A valine followed by three consecutive prolines marked the binding site on the target, a bacterial DUF3786 domain-containing protein. A 63-residue minibinder lay against this loop and reached across to the neighbouring helices.

Target sequence: MSYEEAKTQSWLKLEEITEEPIQSSIHQNSVYQVRFLADEYTVNLSNHSVLSLSGNVPPPEHIAILVLRYLVKKIEGLPPLEDEWITFRQLTGGEGYYPTFYKRAIEPIKRKYGDNPQGLLTALERFDVCRQIEYGDVAIEILPFENVPVVITLWGKDEEFSSEANILFDQSIEKIFSTEEVVVLTEFIAHSI

Starting binder: MGYLDYDNLSDEEKFEIIAEAAREFKAENGSITERNMREFVHLYMDWAEDPEKYFELLKEEMQ

Structure prediction before any mutation:
């Protein structure tokens, strides 16, 4: 699916699910706010814009699409967390997308932190929605969107094995994002930490 | 997949995307401020080795 097609589908869906709002000024908004990582975005249905709150500029298309998809699910009702961590391969079609996921998300994390896994913890200084958890040699949980936890883990290299990285998701993520969108999401996370 | 493989773009290719976006922004809004340009670099190039370099390049491009 092209970016243009994905955006068109998201705007059509947003207009559909907001067409008959509740009869209060709060519920009749044409403007919504969505946080992605450390940035706030204003989504304006009146002119189909996604703009950063701090700079009032449009983000890259990939970010705009994720923000719109998340907003659709938030308005429809975010799925509850299932409290079961799953791997990327466990997602629908995850085996087929895995080489892309590995290249775009796992490799950057290994390249940046593989020789010094404790460096992953610097993300706690940049993101209020990030915390250390006990898993592997070093691990963090980050919430790129509200109610969408993502765990990143590292094992440092030793004499027999290279460093390893993995990313885990709550099972509910499948109800919010497609597997392709999870690749895009994790790519941006990998580069931001 | 239908999404751009952003990680495979060189920093030069990423800057070309940002410069085009900034030019469109300037055309639509009549102007572009330094705050706007810093935000563009933040959103598109924050991972670059030297984001301040790209902010200065963007300022020069928008003059």
């Amino acid at each position: 699916m092209s970016y243009e097609e994905a955006k068109t589908q998201s705007w059509l869906k947003l207009e559909e699910i907001t067409e008959e709002p509740i009869q209060s000024s709060i519920h009749q908004n044409s403007v919504y706010q969505v946080r992605f990582l450390a940035d706030e975005y204003t989504v304006n249905l009146s002119n189909h814009s996604v703009l950063s709150l701090s700079g009032n500029v449009p983000p890259p298309e990939h970010i705009a699409i994720l923000v719109l998809r998340y907003l659709v699910k938030k308005i429809e009702g975010l799925p509850p967390l299932e409290d079961e961590w799953i791997t990327f391969r466990q997602l629908t079609g995850g085996e087929g997308y895995y080489p892309t996921f590995y290249k775009r998300a796992i490799e950057p994390i290994k390249r940046k932190y593989g020789d010094n896994p404790q460096g992953l913890l610097t993300a706690l200084e940049r993101f209020d929605v990030c915390r250390q958890i006990e898993y592997g040699d070093v691990a963090i949980e980050i919430l790129p969107f509200e109610n969408v936890p993502v765990v990143i883990t590292l094992w440092g290299k030793d004499e027999e094995f290279s460093s390893e990285a993995n990313i885990l998701f709550d099972q509910s993520i499948e109800k919010i994002f497609s597997t392709e969108e999870v690749v895009v999401l994790t790519e941006f996370i990998a580069h931001s930490i | 997949m239908g999404y751009l493989d952003y990680d495979n773009l060189s920093d030069e290719e990423k800057f070309e995307i940002i410069a085009e976006a900034a030019r469109e922004f300037k055309a639509e809004n009549g102007s572009i401020t330094e705050r706007n340009m810093r935000e563009f670099v933040h959103l598109y190039m924050d991972w670059a080795e030297d984001p301040e370099k790209y902010f200065e390049l963007l300022k020069e491009e928008m003059q």

Every structure and outcome here reflects how a prediction model saw the interface, and none was measured in an experiment.

## Round 1: Y3→R

Binder Y3, in the N-terminal loop, rested against target Y3, E180, E181 and V184, hydrogen-bonding to E181 and, through its backbone, to E180. Carrying Y3→R, the binder was predicted to attach less firmly. No reliable pose emerged, but the result suggested that hydrophobic packing mattered more here than a charge complementary to the glutamates.

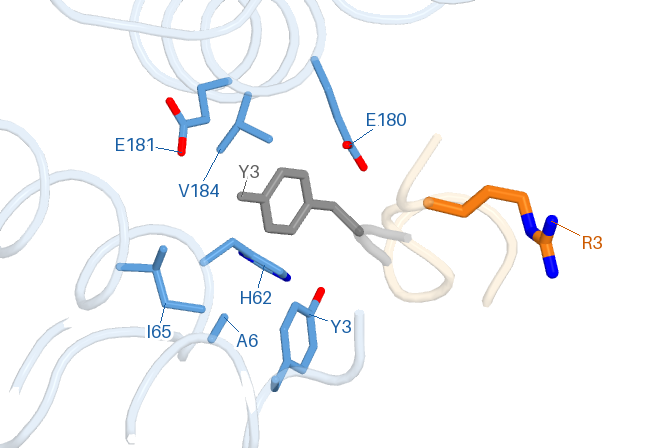
Binder Y3→R near target Y3, E180, E181 and V184, with the old side chain gray, the new one orange and target residues blue. Here and below, any dashes link polar atoms that lie close in one sampled model; the description keeps to bonds found in a majority of the models.

## Round 2: E39→P

Binder E39, in helix 3, hydrogen-bonded to target S52 and S54 and touched G55 and V57, close to the like charge of D39. Predicted binding by the E39→P variant trailed far behind that of the starting design. The variant could not be placed with confidence. Proline probably disturbed the helix, besides removing the side-chain hydrogen bonds.

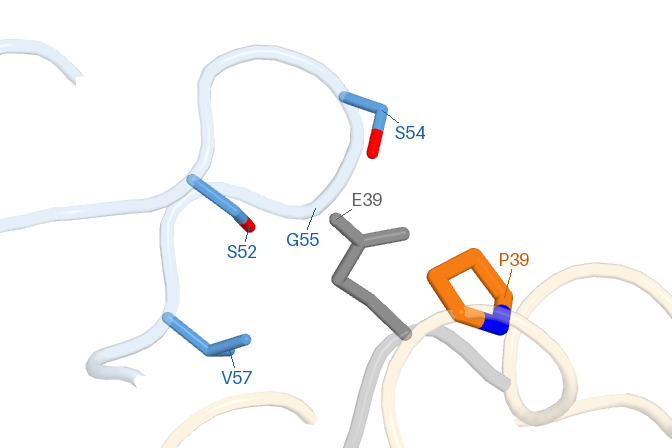
Binder E39→P beside target S52, S54, G55 and V57.

## Round 3: Y3→L

Leucine replaced the binder tyrosine that lay against target Y3, E180, E181 and V184. There was reason to expect that Y3→L made binding neither stronger nor weaker. The leucine touched target Y3, H62 and I65, with a backbone hydrogen bond to target Y3. This alternative packing may have offset the lost contacts. The tyrosine was retained.

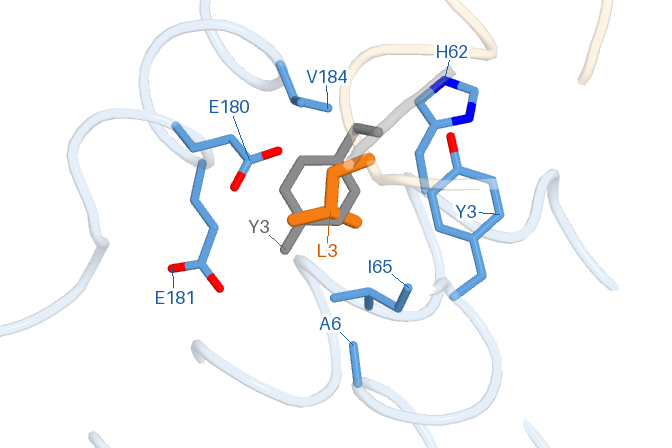
Binder Y3→L among target Y3, H62, I65, E180 and E181.

## Round 4: N36→F

Binder N36, in helix 3, hydrogen-bonded to the backbone of target G55 and leaned on V57. Introducing N36→F brought a steep decline in predicted binding. The pose was uncertain, though a rigid ring unable to donate that hydrogen bond plausibly fitted poorly beside the loop.

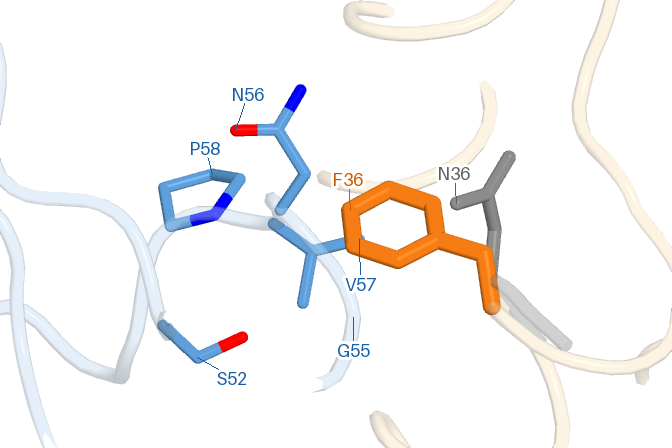
Binder N36→F, laid onto the earlier design's pose, near target G55, N56 and V57.

## Round 5: F40→L

Binder F40, also in helix 3, covered target V57 and P58. With F40→L, the binder was expected to hold on about as firmly, and the edit was not kept. Leucine reached only V57, which was apparently enough hydrophobic contact.

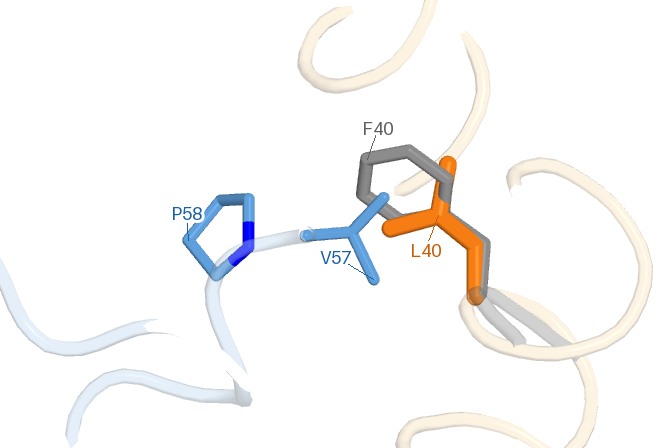
Binder F40→L against target V57 and P58.

## Round 6: D46→Y

Binder D46, in the loop after helix 3, had no consistent contact with the target. Modelled binding by the D46→Y variant surpassed that of the start, making it the best design so far. The tyrosine settled against target F188 and H191, while binder W47 lost its contact with F188. A ring likely suited this aromatic patch better than a short carboxylate.

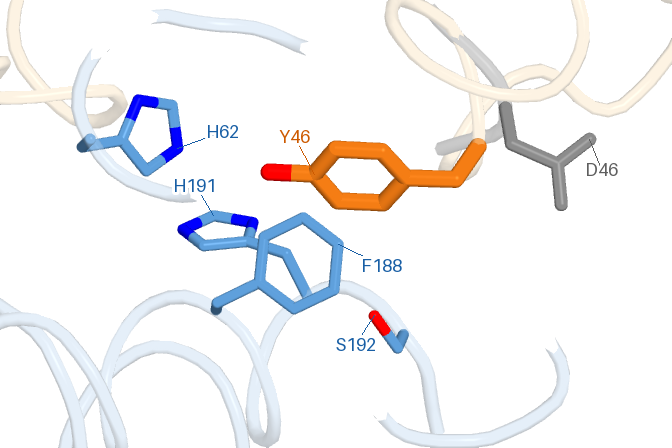
Binder D46→Y near target H62, F188, H191 and S192.

## Round 7: Y46→I

Isoleucine replaced the new binder tyrosine, which lay on target F188 and H191. The prediction gave reason to expect much weaker binding from Y46→I. No dependable pose was available, but a short, branched side chain may have been unable to cover the patch as a flat ring did.

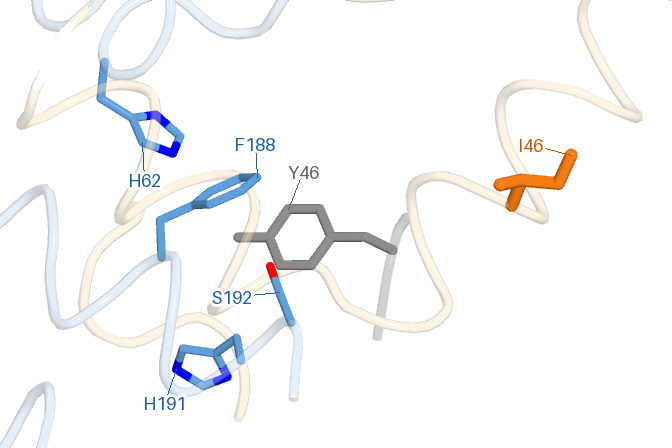
Binder Y46→I, overlaid on the earlier design's pose, near target H62, F188 and H191.

## Round 8: F25→W

Binder F25, in helix 2, touched target V57. Introducing F25→W produced no real shift in computed binding, so phenylalanine stayed. Tryptophan kept that contact and hydrogen-bonded to the backbone of target N56, but binder L43 came away from target P59. Gain and loss may have cancelled.

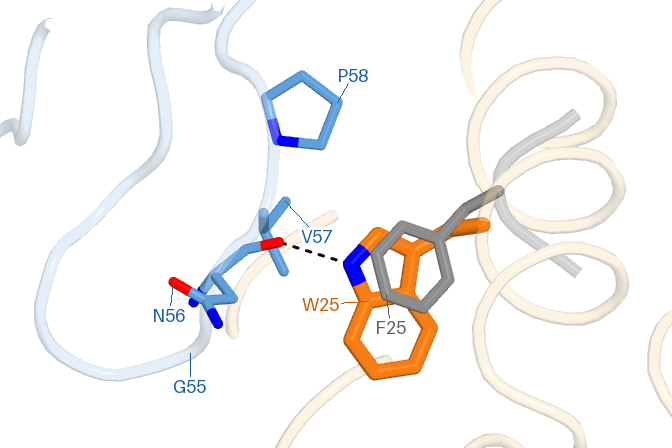
Binder F25→W beside target G55, N56, V57 and P58.

## Round 9: W47→S

Binder W47, next to Y46 in the loop, now only grazed target H191. Carrying W47→S, the binder was predicted to attach far more firmly, and this became the best design so far. Serine sat against H191, and binder N8 gained a hydrogen bond to target R104. Removing a bulky, underused ring perhaps let the whole binder seat better.

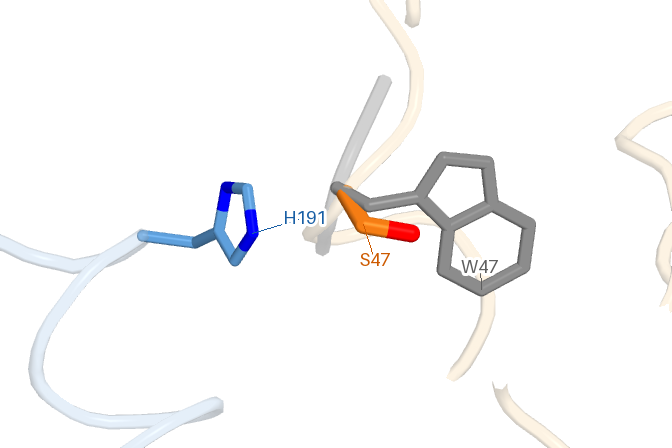
Binder W47→S at target H191, with the old binder laid onto the new pose.

## Round 10: Y44→I

Binder Y44, in helix 3, hydrogen-bonded to the backbone of target P58 and P59 and lay against P59 and P60. Computed binding by the Y44→I variant fell far short of the best design so far. Its placement was unresolved. Isoleucine lacks both the hydroxyl and a flat face to stack on prolines, which probably explained the loss.

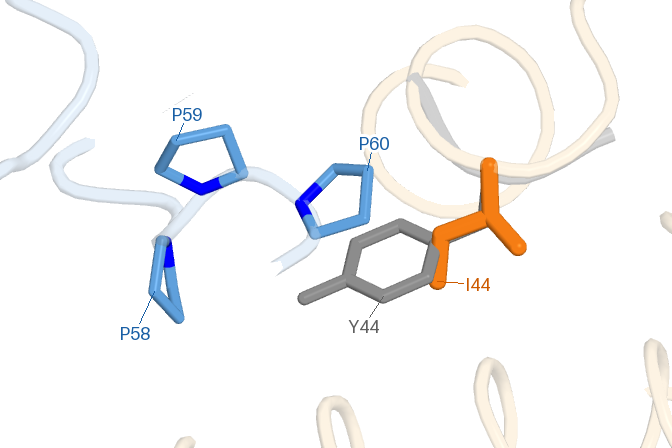
Binder Y44→I, superposed on the earlier design's pose, beside target P58, P59 and P60.

## Round 11: E39→H

Binder E39 still hydrogen-bonded to target S52 and S54 and touched V57. Weaker binding was to be expected from E39→H. Histidine bonded to target D39 and S52 and contacted S54, G55 and V57, while binder N36 gained contacts with the same loop. However, binder H42 lost its hydrogen bond to target D39, and binder D7 its salt bridge to target R104. Trading the S54 bond for competition with H42 may have been a poor exchange.

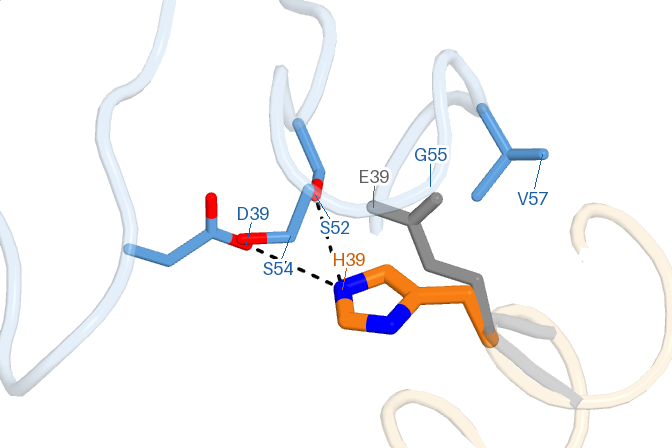
Binder E39→H among target D39, S52, S54, G55 and V57.

## Round 12: N36→Q

In the best design so far, binder N36 only brushed target G55 and V57. Introducing N36→Q left predicted binding about level, and the edit was dropped. Glutamine hydrogen-bonded to the G55 backbone and rested on V57. Binder E39 also bonded to that backbone, and binder F25 shifted from target V57 to P58. Either amide seemed acceptable, although the added contacts brought no evident benefit.

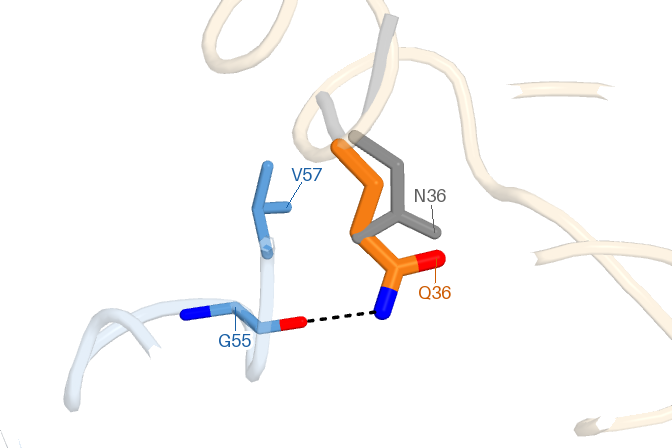
Binder N36→Q next to target G55 and V57.

## Round 13: F40→W

Binder F40 lay over target V57 and P58. With F40→W, the modelled binder attached much less firmly. Tryptophan touched the same pair, while binder F25 lost contact with V57. The larger ring may have crowded its neighbour, but the contacts hardly explained so large a drop.

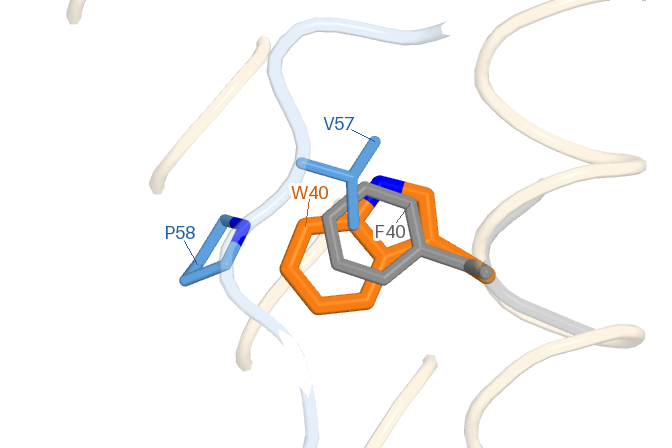
Binder F40→W against target V57 and P58.

## Round 14: D7→G

Binder D7, in helix 1, formed a salt bridge with target R104 but also pressed against the like-charged E187. Predicted binding by the D7→G variant exceeded that of the best design so far, and the edit was carried forward. Glycine scarcely reached either residue, and binder Y46 gained contact with E187. Relief from repulsion likely outweighed the lost salt bridge.

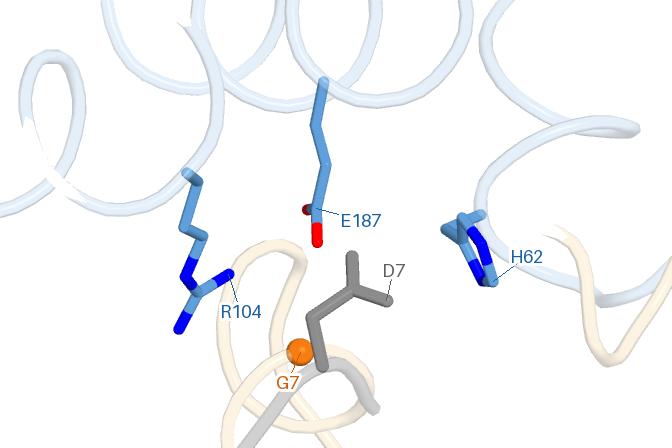
Binder D7→G near target H62, R104 and E187.

## Round 15: Y46→L

Binder Y46 now hydrogen-bonded to target H62 and spanned E187, F188 and H191. There was reason to expect that Y46→L weakened binding greatly. Leucine retained only F188, and binder N8 lost its hydrogen bond to target R104. As with isoleucine, hydrophobicity alone seemed no substitute for tyrosine's ring and hydroxyl.

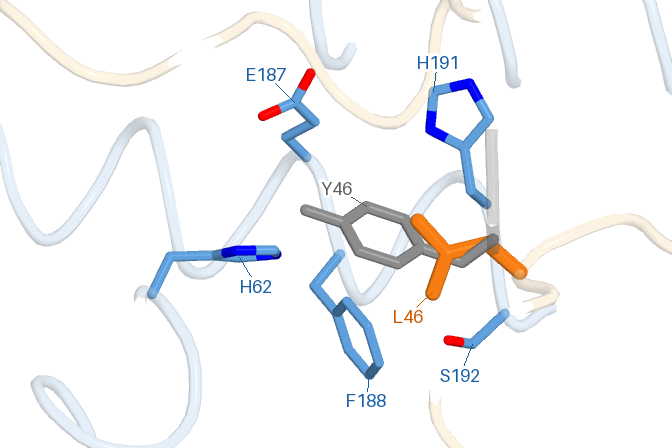
Binder Y46→L among target H62, E187, F188 and H191.

## Round 16: G2→S

Binder G2, in the N-terminal loop, made a backbone hydrogen bond to target Y3. Introducing G2→S gave no appreciable change in modelled binding, and glycine remained. Serine made the same bond, which presumably needed no particular side chain.

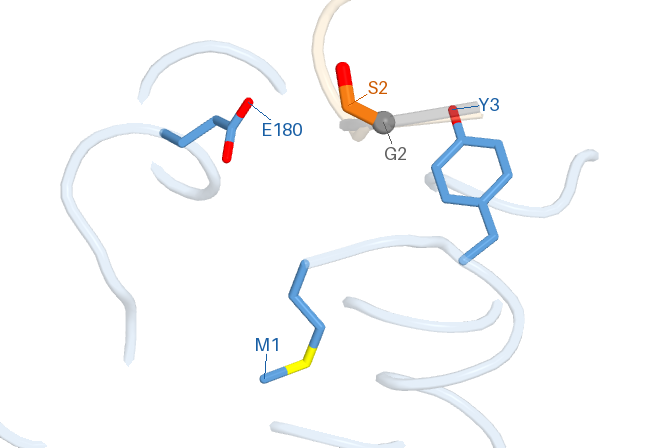
Binder G2→S near target M1, Y3 and E180.

## Round 17: A19→L

Binder A19, in helix 2, made no lasting contact with the target. Carrying A19→L, the binder was predicted to attach with about equal firmness, so alanine stayed. Leucine found no steady partner either, probably because the position lay outside the interface.

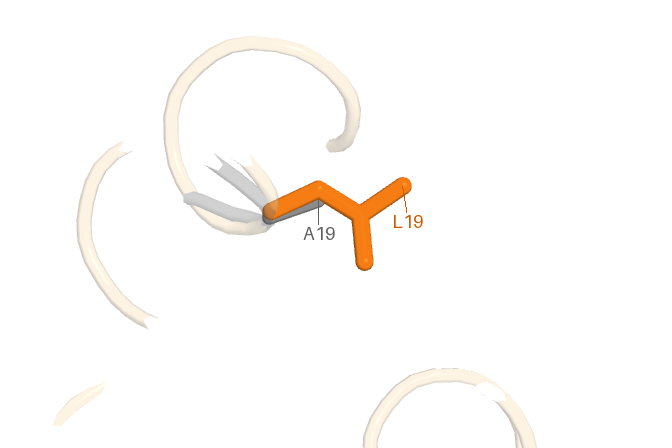
Binder A19→L, with no target residue close enough to be drawn.

## Round 18: S47→E

Binder S47 rested against target H191. Computed binding by the S47→E variant trailed that of the best design so far. Glutamate still touched H191 but brought its charge near target E187. Binder Y46 lost contact with E187, and binder L4 with target E180. Repulsion likely pushed the binder off this acidic surface a little.

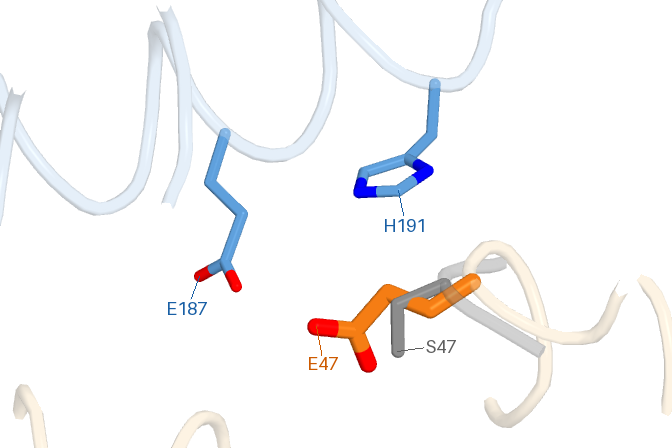
Binder S47→E beside target E187 and H191.

## The final design

The best design overall combined D7→G, D46→Y and W47→S, and was predicted to bind far better than the start, with a confidently modelled interface.

Final binder: MGYLDYGNLSDEEKFEIIAEAAREFKAENGSITERNMREFVHLYMYSAEDPEKYFELLKEEMQ

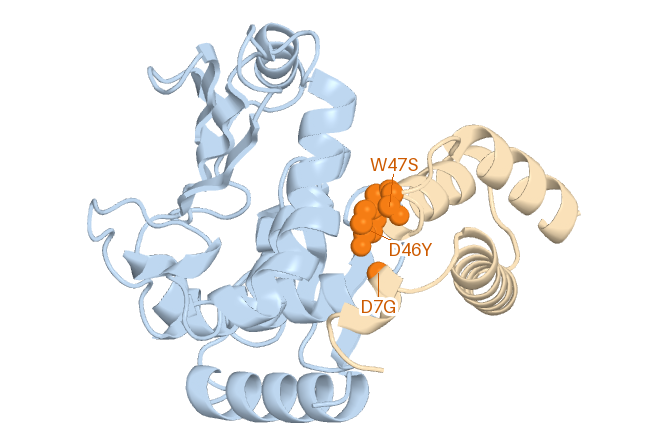
The whole final complex, with the target pale blue, the binder pale orange and the side chains that differ from the start as orange spheres.

## What this target wants

Along the target's valine and proline loop, the predictions favored tyrosine at binder position 44, where it could both stack on prolines and bond to their backbone. Position 40 accepted phenylalanine or leucine over target V57, and position 25 either aromatic tried. At the polar edge, they favored glutamate at binder position 39, facing target S52 and S54, and an amide at binder position 36.

Against the target's helices, they favored tyrosine at binder position 46, covering target F188 and H191, with a small, neutral neighbour at binder position 47. Binder position 3 took tyrosine or leucine, and position 7 did better with glycine than aspartate.

The predictions argued against acidic side chains near target E187. In the binder, they also disfavored arginine at 3, phenylalanine at 36, proline or histidine at 39, tryptophan at 40 or 47, and aliphatic replacements for the tyrosines at 44 and 46.